The target was the guanine nucleotide exchange factor MSS4 homolog from Endopterygota.

Target sequence: MTEEADFSEQITDGKNKSNVRCQFCNCLMLKAQEGTYNQEEVDVPLMTQKQDRTADSLNSEPLKDFWLVKDMMTFENIGFSNTVDGRKFLVCADCERGPVGYHDLSTRHCYLALKRVVHKDT

Starting minibinder sequence: QFFFNLSSEEDLRRLRFLERVAERYERKKRAGESSAERFFMNEVEFLESGSGFPPTFARIFRENGLGRDADKAYRIMRQFIEAMERRLRQ

This is the structural model for those sequences.
């Protein structure tokens, strides 16, 4: 048994089977079937309760499983943080917790990290 | 200021997104959240860039000189939303 997450049960025809919700406040972020599964390793800052922004590069982890959303207006609920290195980090717009993913300024695509959200219809 | 194709599912989704952005700003301001204006203006910055938005809508924001004035941006966004919603009801 590996400790790697297996998200196959969350994927139907390359898209999210279930609604995607915030881990903390349960608000709906992305409706079922609106994200495209994308696998690419990307360093994303840790979800920390500390507000030490001077150590952002030291407080990141590699994540590799993302819901690709090409148009940010597809989200039911998404917010943006400050720009870092050509990226904006995504947060829950209601509770402002995150990062839950990133927005690539060059392509304008959004990537919501599967490990940082919950997959449930209610 | 007639910019969404209201028979388009994609533009209707965009209109609903704008409604949610406006509603969140209202809620956070009413709740006294200190981040309300900064958070809202981060989303407006995206809209001003025209990223994924019809060029005409992005032009409205740019031509009205929104800058960093959250209340002005909010009023213009609300006026646009209300105009589009009236058209949907026709």
């Amino acid at each position: 048994m590996t400790e790697e997450a297996d998200f196959s049960e969350q994927i139907t025809d390359g898209k999210n089977k279930s609604n995607v919700r915030c881990q903390f406040c349960n608000c709906l972020m992305l409706k079922a079937q609106e994200g495209t599964y994308n696998q690419e390793e990307v360093d994303v800052p840790l979800m920390t309760q500390k507000q030490d922004r001077t150590a952002d590069s030291l407080n990141s982890e590699p994540l590799k499983d993302f819901w690709l959303v090409k148009d940010m207006m597809t989200f039911e609920n998404i917010g943006f943080s400050n720009t870092v290195d050509g990226r904006k980090f995504l947060v829950c717009a209601d509770c402002e917790r995150g990062p839950v993913g990133y927005h690539d300024l060059s392509t304008r695509h959004c990537y919501l990290a599967l490990k940082r959200v919950v997959h449930k219809d209610t | 200021q007639f910019f969404f194709n209201l028979s388009s599912e994609e533009d209707l989704r965009r209109l609903r997104f704008l409604e949610r952005v406006a509603e969140r700003y209202e809620r956070k301001k009413r709740a006294g959240e200190s981040s309300a204006e900064r958070f809202f203006m981060n989303e407006v910055e995206f809209l001003e860039s025209g990223s994924g938005f019809p060029p005409t809508f992005a032009r409205i924001f740019r031509e009205n000189g929104l800058g960093r004035d959250a209340d002005k941006a909010y009023r213009i966004m609300r006026q646009f939303i209300e105009a589009m919603e009236r058209r949907l009801r026709q």

However plausible they look, the structures and binding effects given here are all predictions, not measurements.

Round 1 made two swaps in the binder, Lys28→Val and Phe53→Arg. On helix 1, Lys28 had hydrogen-bonded to the backbone of target Ala93 and Asp94 and formed a salt bridge with Glu96. Phe53, in a loop, had rested against target Met73. Next to the running best, still the starting design, the variant was predicted to bind far worse. It could not be placed reliably on the target, so its contacts were unknown. Losing the lysine's polar anchor was a plausible cause, though neither swap was tested alone.

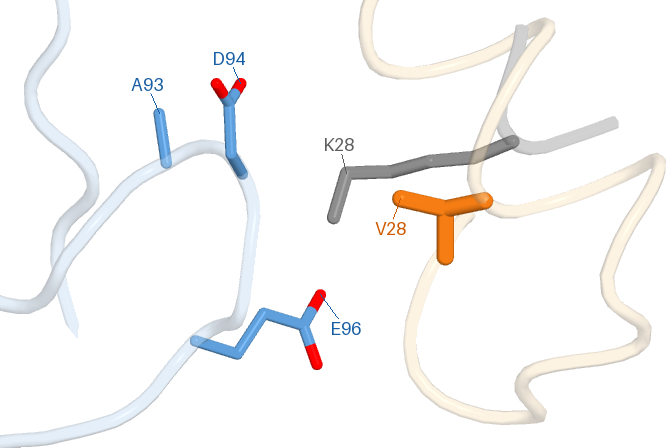
Lys28→Val, with the old side chain in gray, the new one in orange, and target Ala93, Asp94 and Glu96 in blue. These views use one predicted model apiece and draw its polar contacts as dashes; the discussion ignores those that don't recur across predictions.

Round 2 tried Arg20→Gln on helix 1, where the arginine had lain against target Glu76 and paired with its charge. In predicted binding, the advantage went to the running best. The glutamine only grazed target Phe75 and Glu76. Being shorter and neutral, it probably could not make up for the salt bridge.

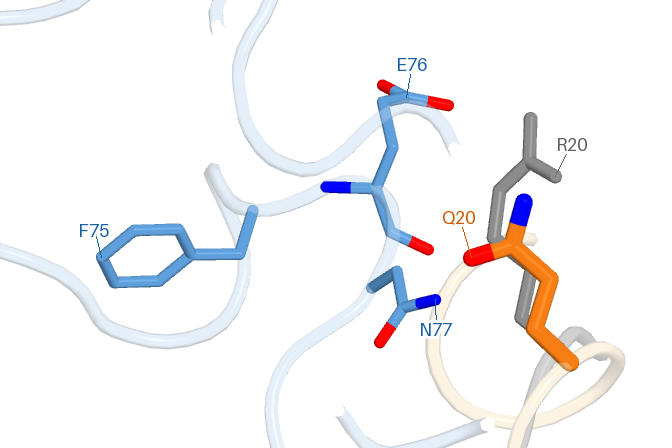
Arg20→Gln beside target Phe75, Glu76 and Asn77.

Round 3 combined Glu43→Met and Ser49→Asp on helix 2. Glu43 had made only glancing contact with target Ile78, Gly79 and Ala93, while the backbone of Ser49 had hydrogen-bonded to target Arg108. The binder bearing both swaps was predicted to outperform the running best, and both were carried forward. Met43 settled against target Phe80, and Asp49 kept the backbone bond. Binder Arg24 gained contact with target Asn77 and a salt bridge to Asp94, while binder Phe39 lost its contacts with target Gly79, Val91 and Glu96. Methionine likely suited this nonpolar patch better than a carboxylate, and aspartate may have complemented the nearby arginine, but their contributions could not be separated.

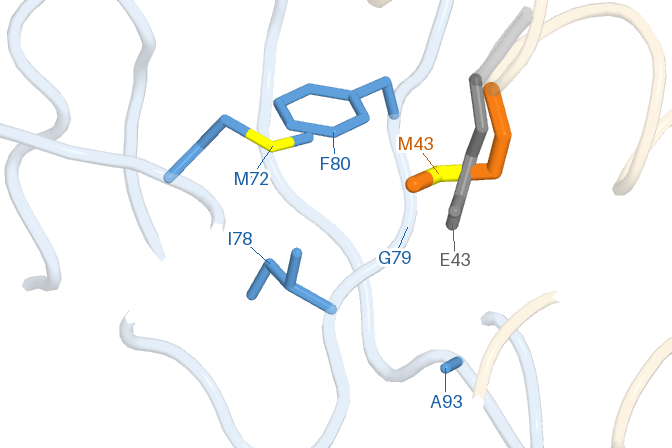
Glu43→Met among target Met72, Ile78, Gly79, Phe80 and Ala93.

Round 4 paired Phe46→Met on helix 2 with Phe53→Asp in the loop. Phe46 had sat against target Met72, Phe80 and His103, and Phe53 against Met73. Compared with the running best, the computed outcome was roughly a wash, and the swaps were not kept. The binder adopted a different pose, in which neither new residue held a lasting contact with the target. The contacts did not explain why binding was predicted to hold up.

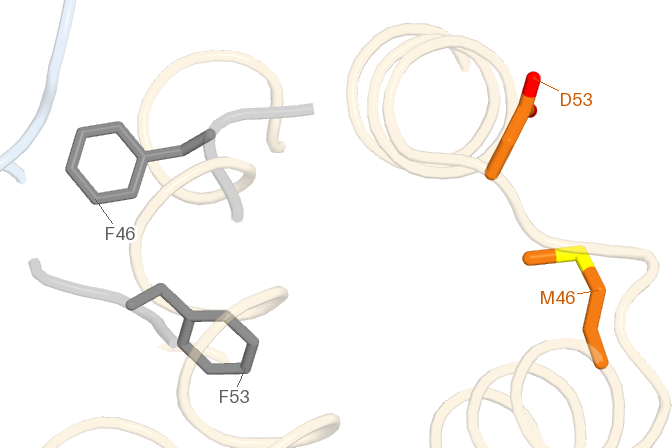
Phe46→Met and Phe53→Asp, with the old binder laid onto the new pose and no target residue near enough to draw.

Round 5 made the single swap Phe46→Leu, replacing the ring that had touched target Met72, Phe80 and His103. Adding it was predicted to make binding tighter, and Leu46 joined the running best. The leucine retained those partners and also reached target Lys88. Its compact, branched side chain may have fitted this largely hydrophobic site more comfortably than a rigid ring.

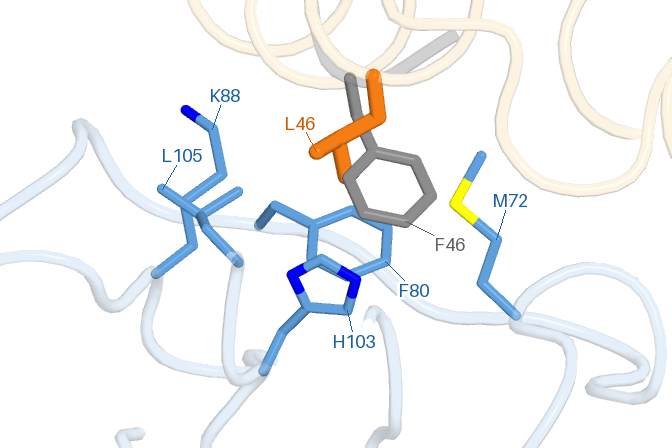
Phe46→Leu among target Met72, Phe80, Lys88, His103 and Leu105.

Round 6 tried Arg13→His on helix 1, where the arginine had hydrogen-bonded to target Thr74. The variant was expected to bind much less tightly than the running best. His13 leaned on target Thr74 and bonded to the backbone of Met73 and Thr74. Farther away, binder Lys28 lost its bond to the backbone of target Asp94, and binder Met43 lost contact with target Met72. The shorter, mostly neutral histidine may have disturbed the wider fit or reduced attraction to this acidic face. The local contacts alone did not explain so large a drop.

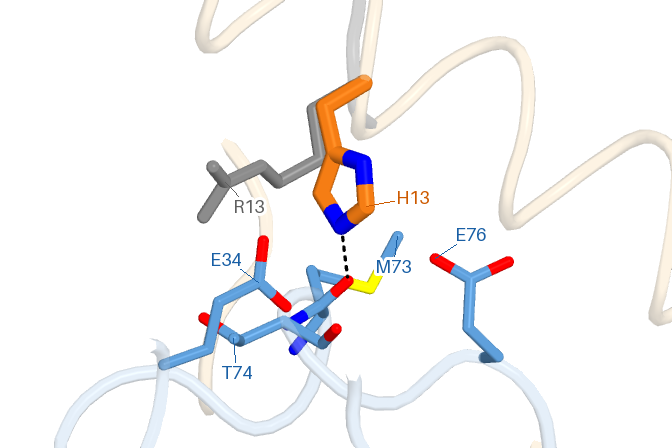
Arg13→His near target Glu34, Met73, Thr74 and Glu76.

Round 7 combined Arg14→Ala on helix 1 with Arg38→Asp on helix 2. Arg14 had formed a salt bridge with target Asp71 and lain along Met73, whereas Arg38 had only brushed target Asn82 and Glu96. Next to the running best, the variant was predicted to bind worse. Ala14 scarcely reached target Met73, and Asp38 made faint contact with target Arg53. An unfavorable approach between binder Glu10 and target Asp71 disappeared, but so did the salt bridge. Removing positive charge opposite an acidic surface was a likely cost, to which either swap could have contributed.

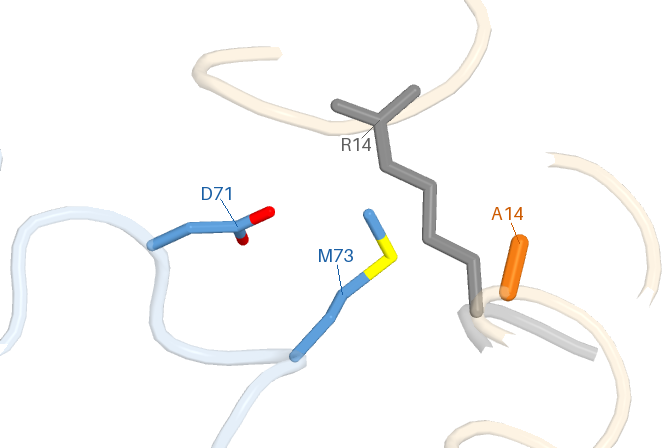
Arg14→Ala opposite target Asp71 and Met73.

Round 8 paired Arg14→Ala with Phe39→Tyr on helix 2. Arg14 had engaged target Asp71 and Met73, and Phe39 had rested on target Ala93. In modelled binding, the advantage lay with the running best. Ala14 still touched Met73 and Tyr39 still touched Ala93, but the Asp71 salt bridge was gone. Binder Lys28 lost its backbone bond to target Asp94 and binder Glu45 its packing against target Lys88, although binder Phe53 gained target Met72. The missing salt bridge was again a suspect, but the added hydroxyl could not be ruled out.

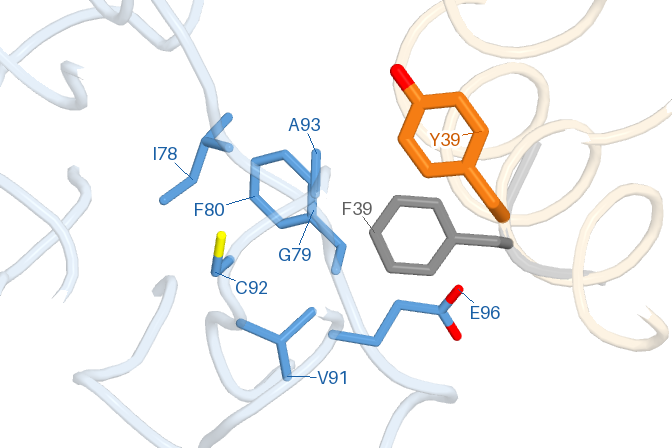
Phe39→Tyr with nearby target residues including Gly79, Phe80, Val91, Ala93 and Glu96.

Round 9 joined Arg14→Ala to the loop swap Ser51→Ile. Arg14 had held target Asp71 and Met73, while Ser51 had touched and hydrogen-bonded to target Arg108. The binder bearing this pair was predicted to underperform the running best by a wide margin. Ala14 and Ile51 stayed against Met73 and Arg108 respectively, but neither side chain could make a polar bond. Binder Glu45 also stopped packing against target Lys88. Giving up a salt bridge and a hydrogen bond together may have compounded the damage.

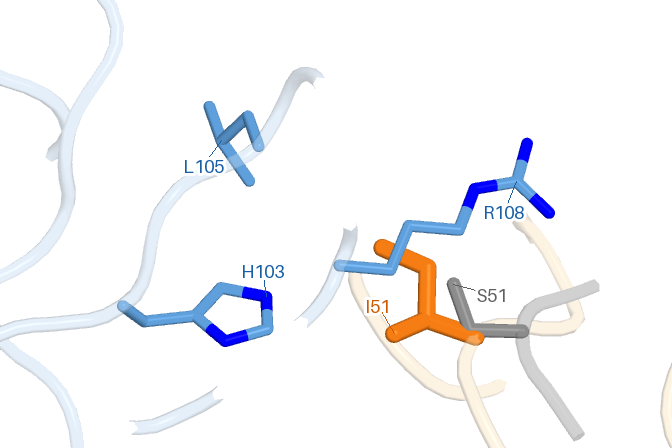
Ser51→Ile beside target His103, Leu105 and Arg108.

Round 10 combined Arg13→His with Glu45→Lys on helix 2. Arg13 had bonded to target Thr74, and Glu45 had lain against target Lys88 in a salt bridge. With the running best as the comparison, the computed outcome was a large loss. His13 now rested on target Met73, and Lys45 only skimmed target Asn82. New backbone hydrogen bonds appeared elsewhere, but the salt bridges from binder Arg14 to target Asp71 and from binder Lys28 to target Glu96 were lost. The histidine swap had been very costly alone, so the charge reversal's share was unclear.

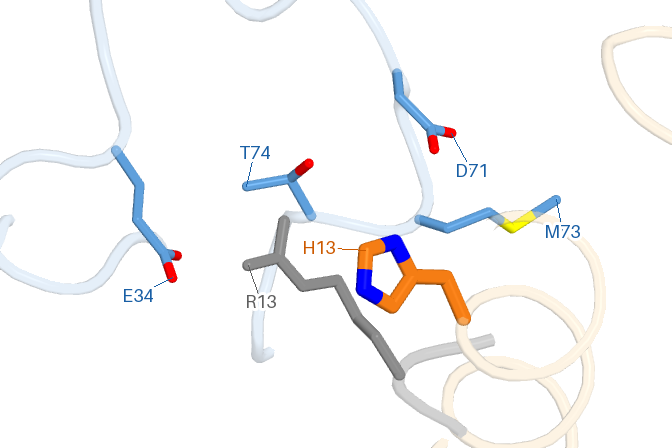
Arg13→His near target Glu34, Asp71, Met73 and Thr74.

Round 11 tried Arg20→Asn with Glu45→Lys. Arg20 had bonded to the backbone of target Phe75 and Glu76 and paired with the Glu76 side chain, while Glu45 had paired with target Lys88. Adding both swaps was predicted to make binding far weaker. Asn20 hardly reached Glu76, and Lys45 found no stable partner. The pose shifted, with binder Arg24 leaving target Asn77 and Ala93 for Glu76, and binder Lys28 gaining a salt bridge to target Asp94. These new pairings apparently could not replace the original ones.

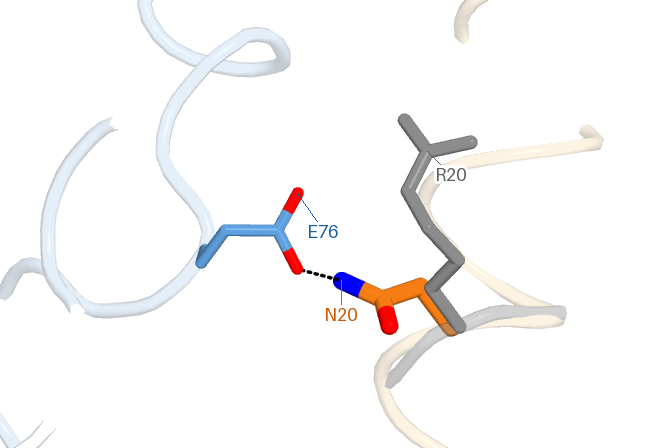
Arg20→Asn and target Glu76, with the old binder laid onto the new pose.

Round 12 made the swap Phe53→Tyr, at the loop position that had leaned on target Met73. The variant was expected to bind about as well as the running best and was not kept. Tyr53 made only light contact with Met73, and binder Glu45 no longer packed against target Lys88. The result suggested that close ring contact at position 53 contributed little.

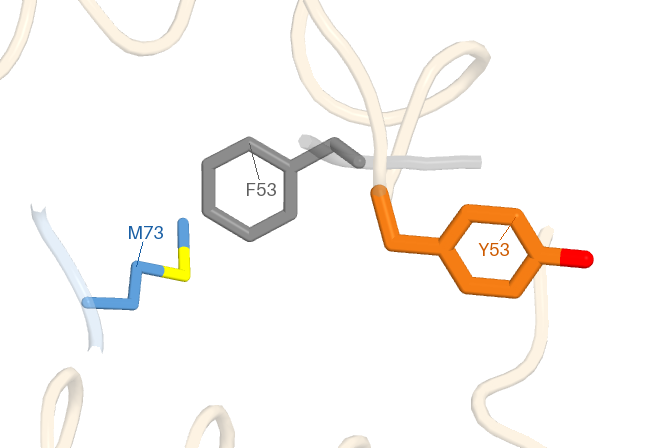
Phe53→Tyr next to target Met73.

Round 13 combined Phe17→Tyr on helix 1 with Phe39→Tyr on helix 2. The two rings had rested on target Met73 and Ala93 respectively. Next to the running best, the variant was predicted to bind worse. Both tyrosines kept those partners, and Tyr17 added target Met72. The backbone of binder Gly50 gained a bond to target Arg108, while binder Ser51 lost its packing there. These contacts offered no clear explanation, though partly burying hydroxyls without hydrogen-bond partners may have carried a cost.

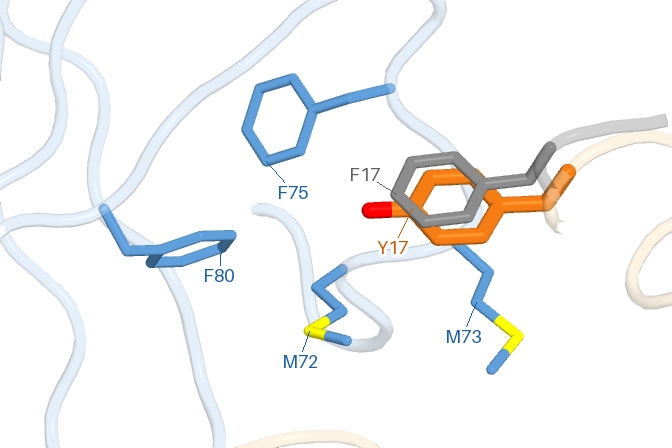
Phe17→Tyr among target Met72, Met73, Phe75 and Phe80.

Round 14 tested Glu45→Lys alone, replacing the salt-bridge partner of target Lys88. The predicted binding advantage went to the running best. Lys45 had no persistent contact, and the pose shifted. Binder Arg24 and Lys28 gained salt bridges to target Glu76 and Asp94, while binder Arg14 lost its bridge to target Asp71. Turning an attraction to Lys88 into a repulsion probably unsettled the interface.

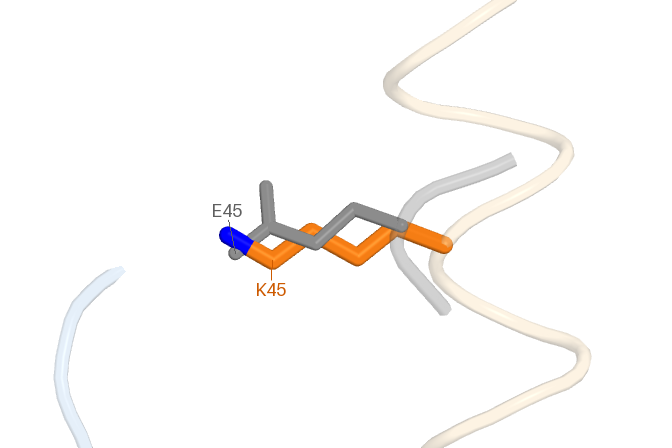
Glu45→Lys, with the old binder laid onto the new pose and no target residue close enough to show.

Round 15 tried Glu45→Tyr, again replacing the glutamate that had paired with target Lys88. Against the running best, the modelled outcome was a loss. The tyrosine only brushed Lys88. Since a neutral residue also fell short, the salt bridge itself seemed to matter, beyond simply avoiding like charges.

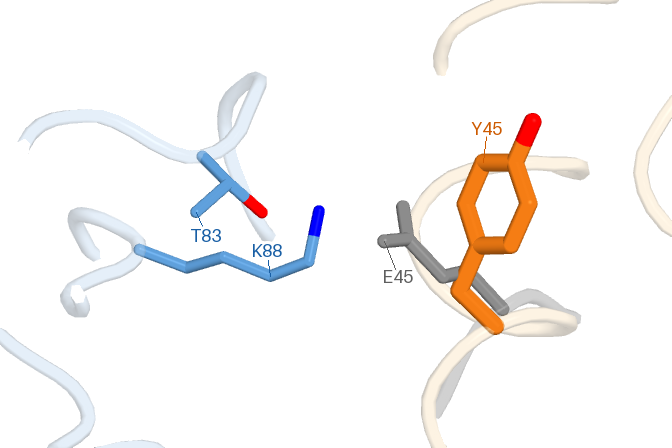
Glu45→Tyr near target Thr83 and Lys88.

Round 16 paired Arg24→Lys on helix 1 with Phe53→Val in the loop. Arg24 had hydrogen-bonded to target Asn77, lain against Asn77 and Ala93, and formed a salt bridge with Asp94. Phe53 had rested on target Met73. Adding the pair was predicted to tighten binding, and both swaps were carried forward. Lys24 kept the hydrogen bond and salt bridge while fitting against Ala93 and Asp94, and Val53 barely reached Met73. Binder Phe17 gained target Ile78, binder Ser51 traded packing on target Arg108 for Met72, and binder Leu47 lost Met72. The smaller side chains may have let the binder seat better, but neither could be credited alone.

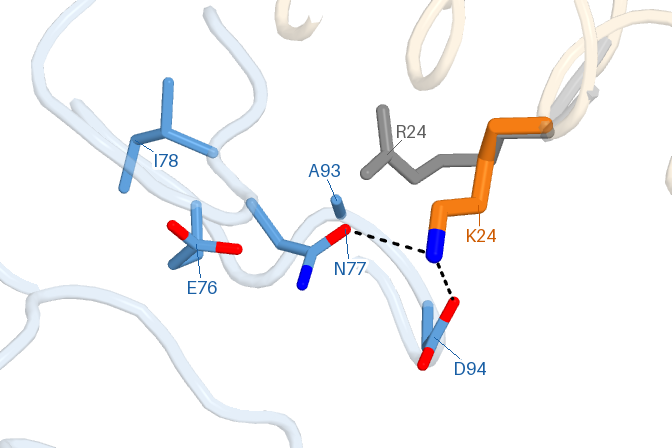
Arg24→Lys among target Glu76, Asn77, Ile78, Ala93 and Asp94.

The round 16 design was the overall best, carrying Arg24→Lys, Glu43→Met, Phe46→Leu, Ser49→Asp and Phe53→Val. It was predicted to bind far better than the starting design, and its interface was modelled with confidence.

Final sequence: QFFFNLSSEEDLRRLRFLERVAEKYERKKRAGESSAERFFMNMVELLEDGSGVPPTFARIFRENGLGRDADKAYRIMRQFIEAMERRLRQ

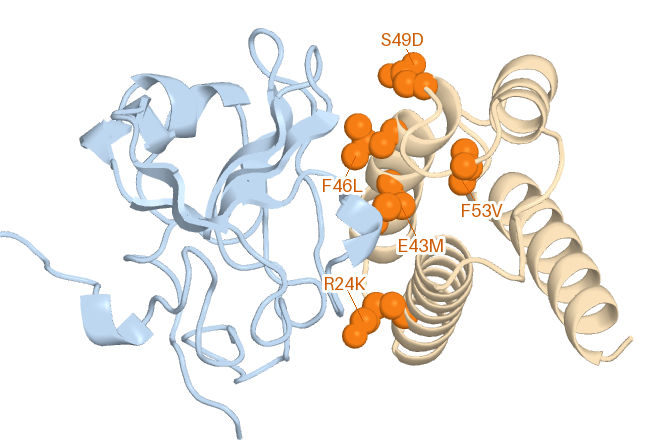
The whole final complex, with the target in pale blue, the binder in pale orange, and side chains that differ from the start as orange spheres.

For this target, the predictions favored a positively charged helix 1 facing the acidic loops. Binder Arg14, Arg20, Lys24 and Lys28 paired with target Asp71, Glu76, Asp94 and Glu96 respectively, with Arg20 and Lys28 also bonding to the target's backbone. Single swaps supported keeping arginine at binder positions 13 and 20, while the evidence for 14, 24 and 28 came from paired swaps.

They also favored a nonpolar center, with binder Met43 and Leu46 against target Met72 and Phe80, binder Phe17 against target Met73, Phe75 and Ile78, and binder Phe39 against target Ala93. Around it, the preferred design kept Glu45 for target Lys88, Asn42 bonded to target Asn82 and the Phe80 backbone, and the Asp49 backbone bonded to target Arg108. Binder position 53 did not appear to need an aromatic ring.

The predictions argued against shortening or neutralizing the helix 1 side chains at the expense of their polar contacts, and against replacing the acid at binder position 45. More tentatively, because these swaps never came alone, they disfavored tyrosine at 17 or 39, aspartate at 38 and isoleucine at 51.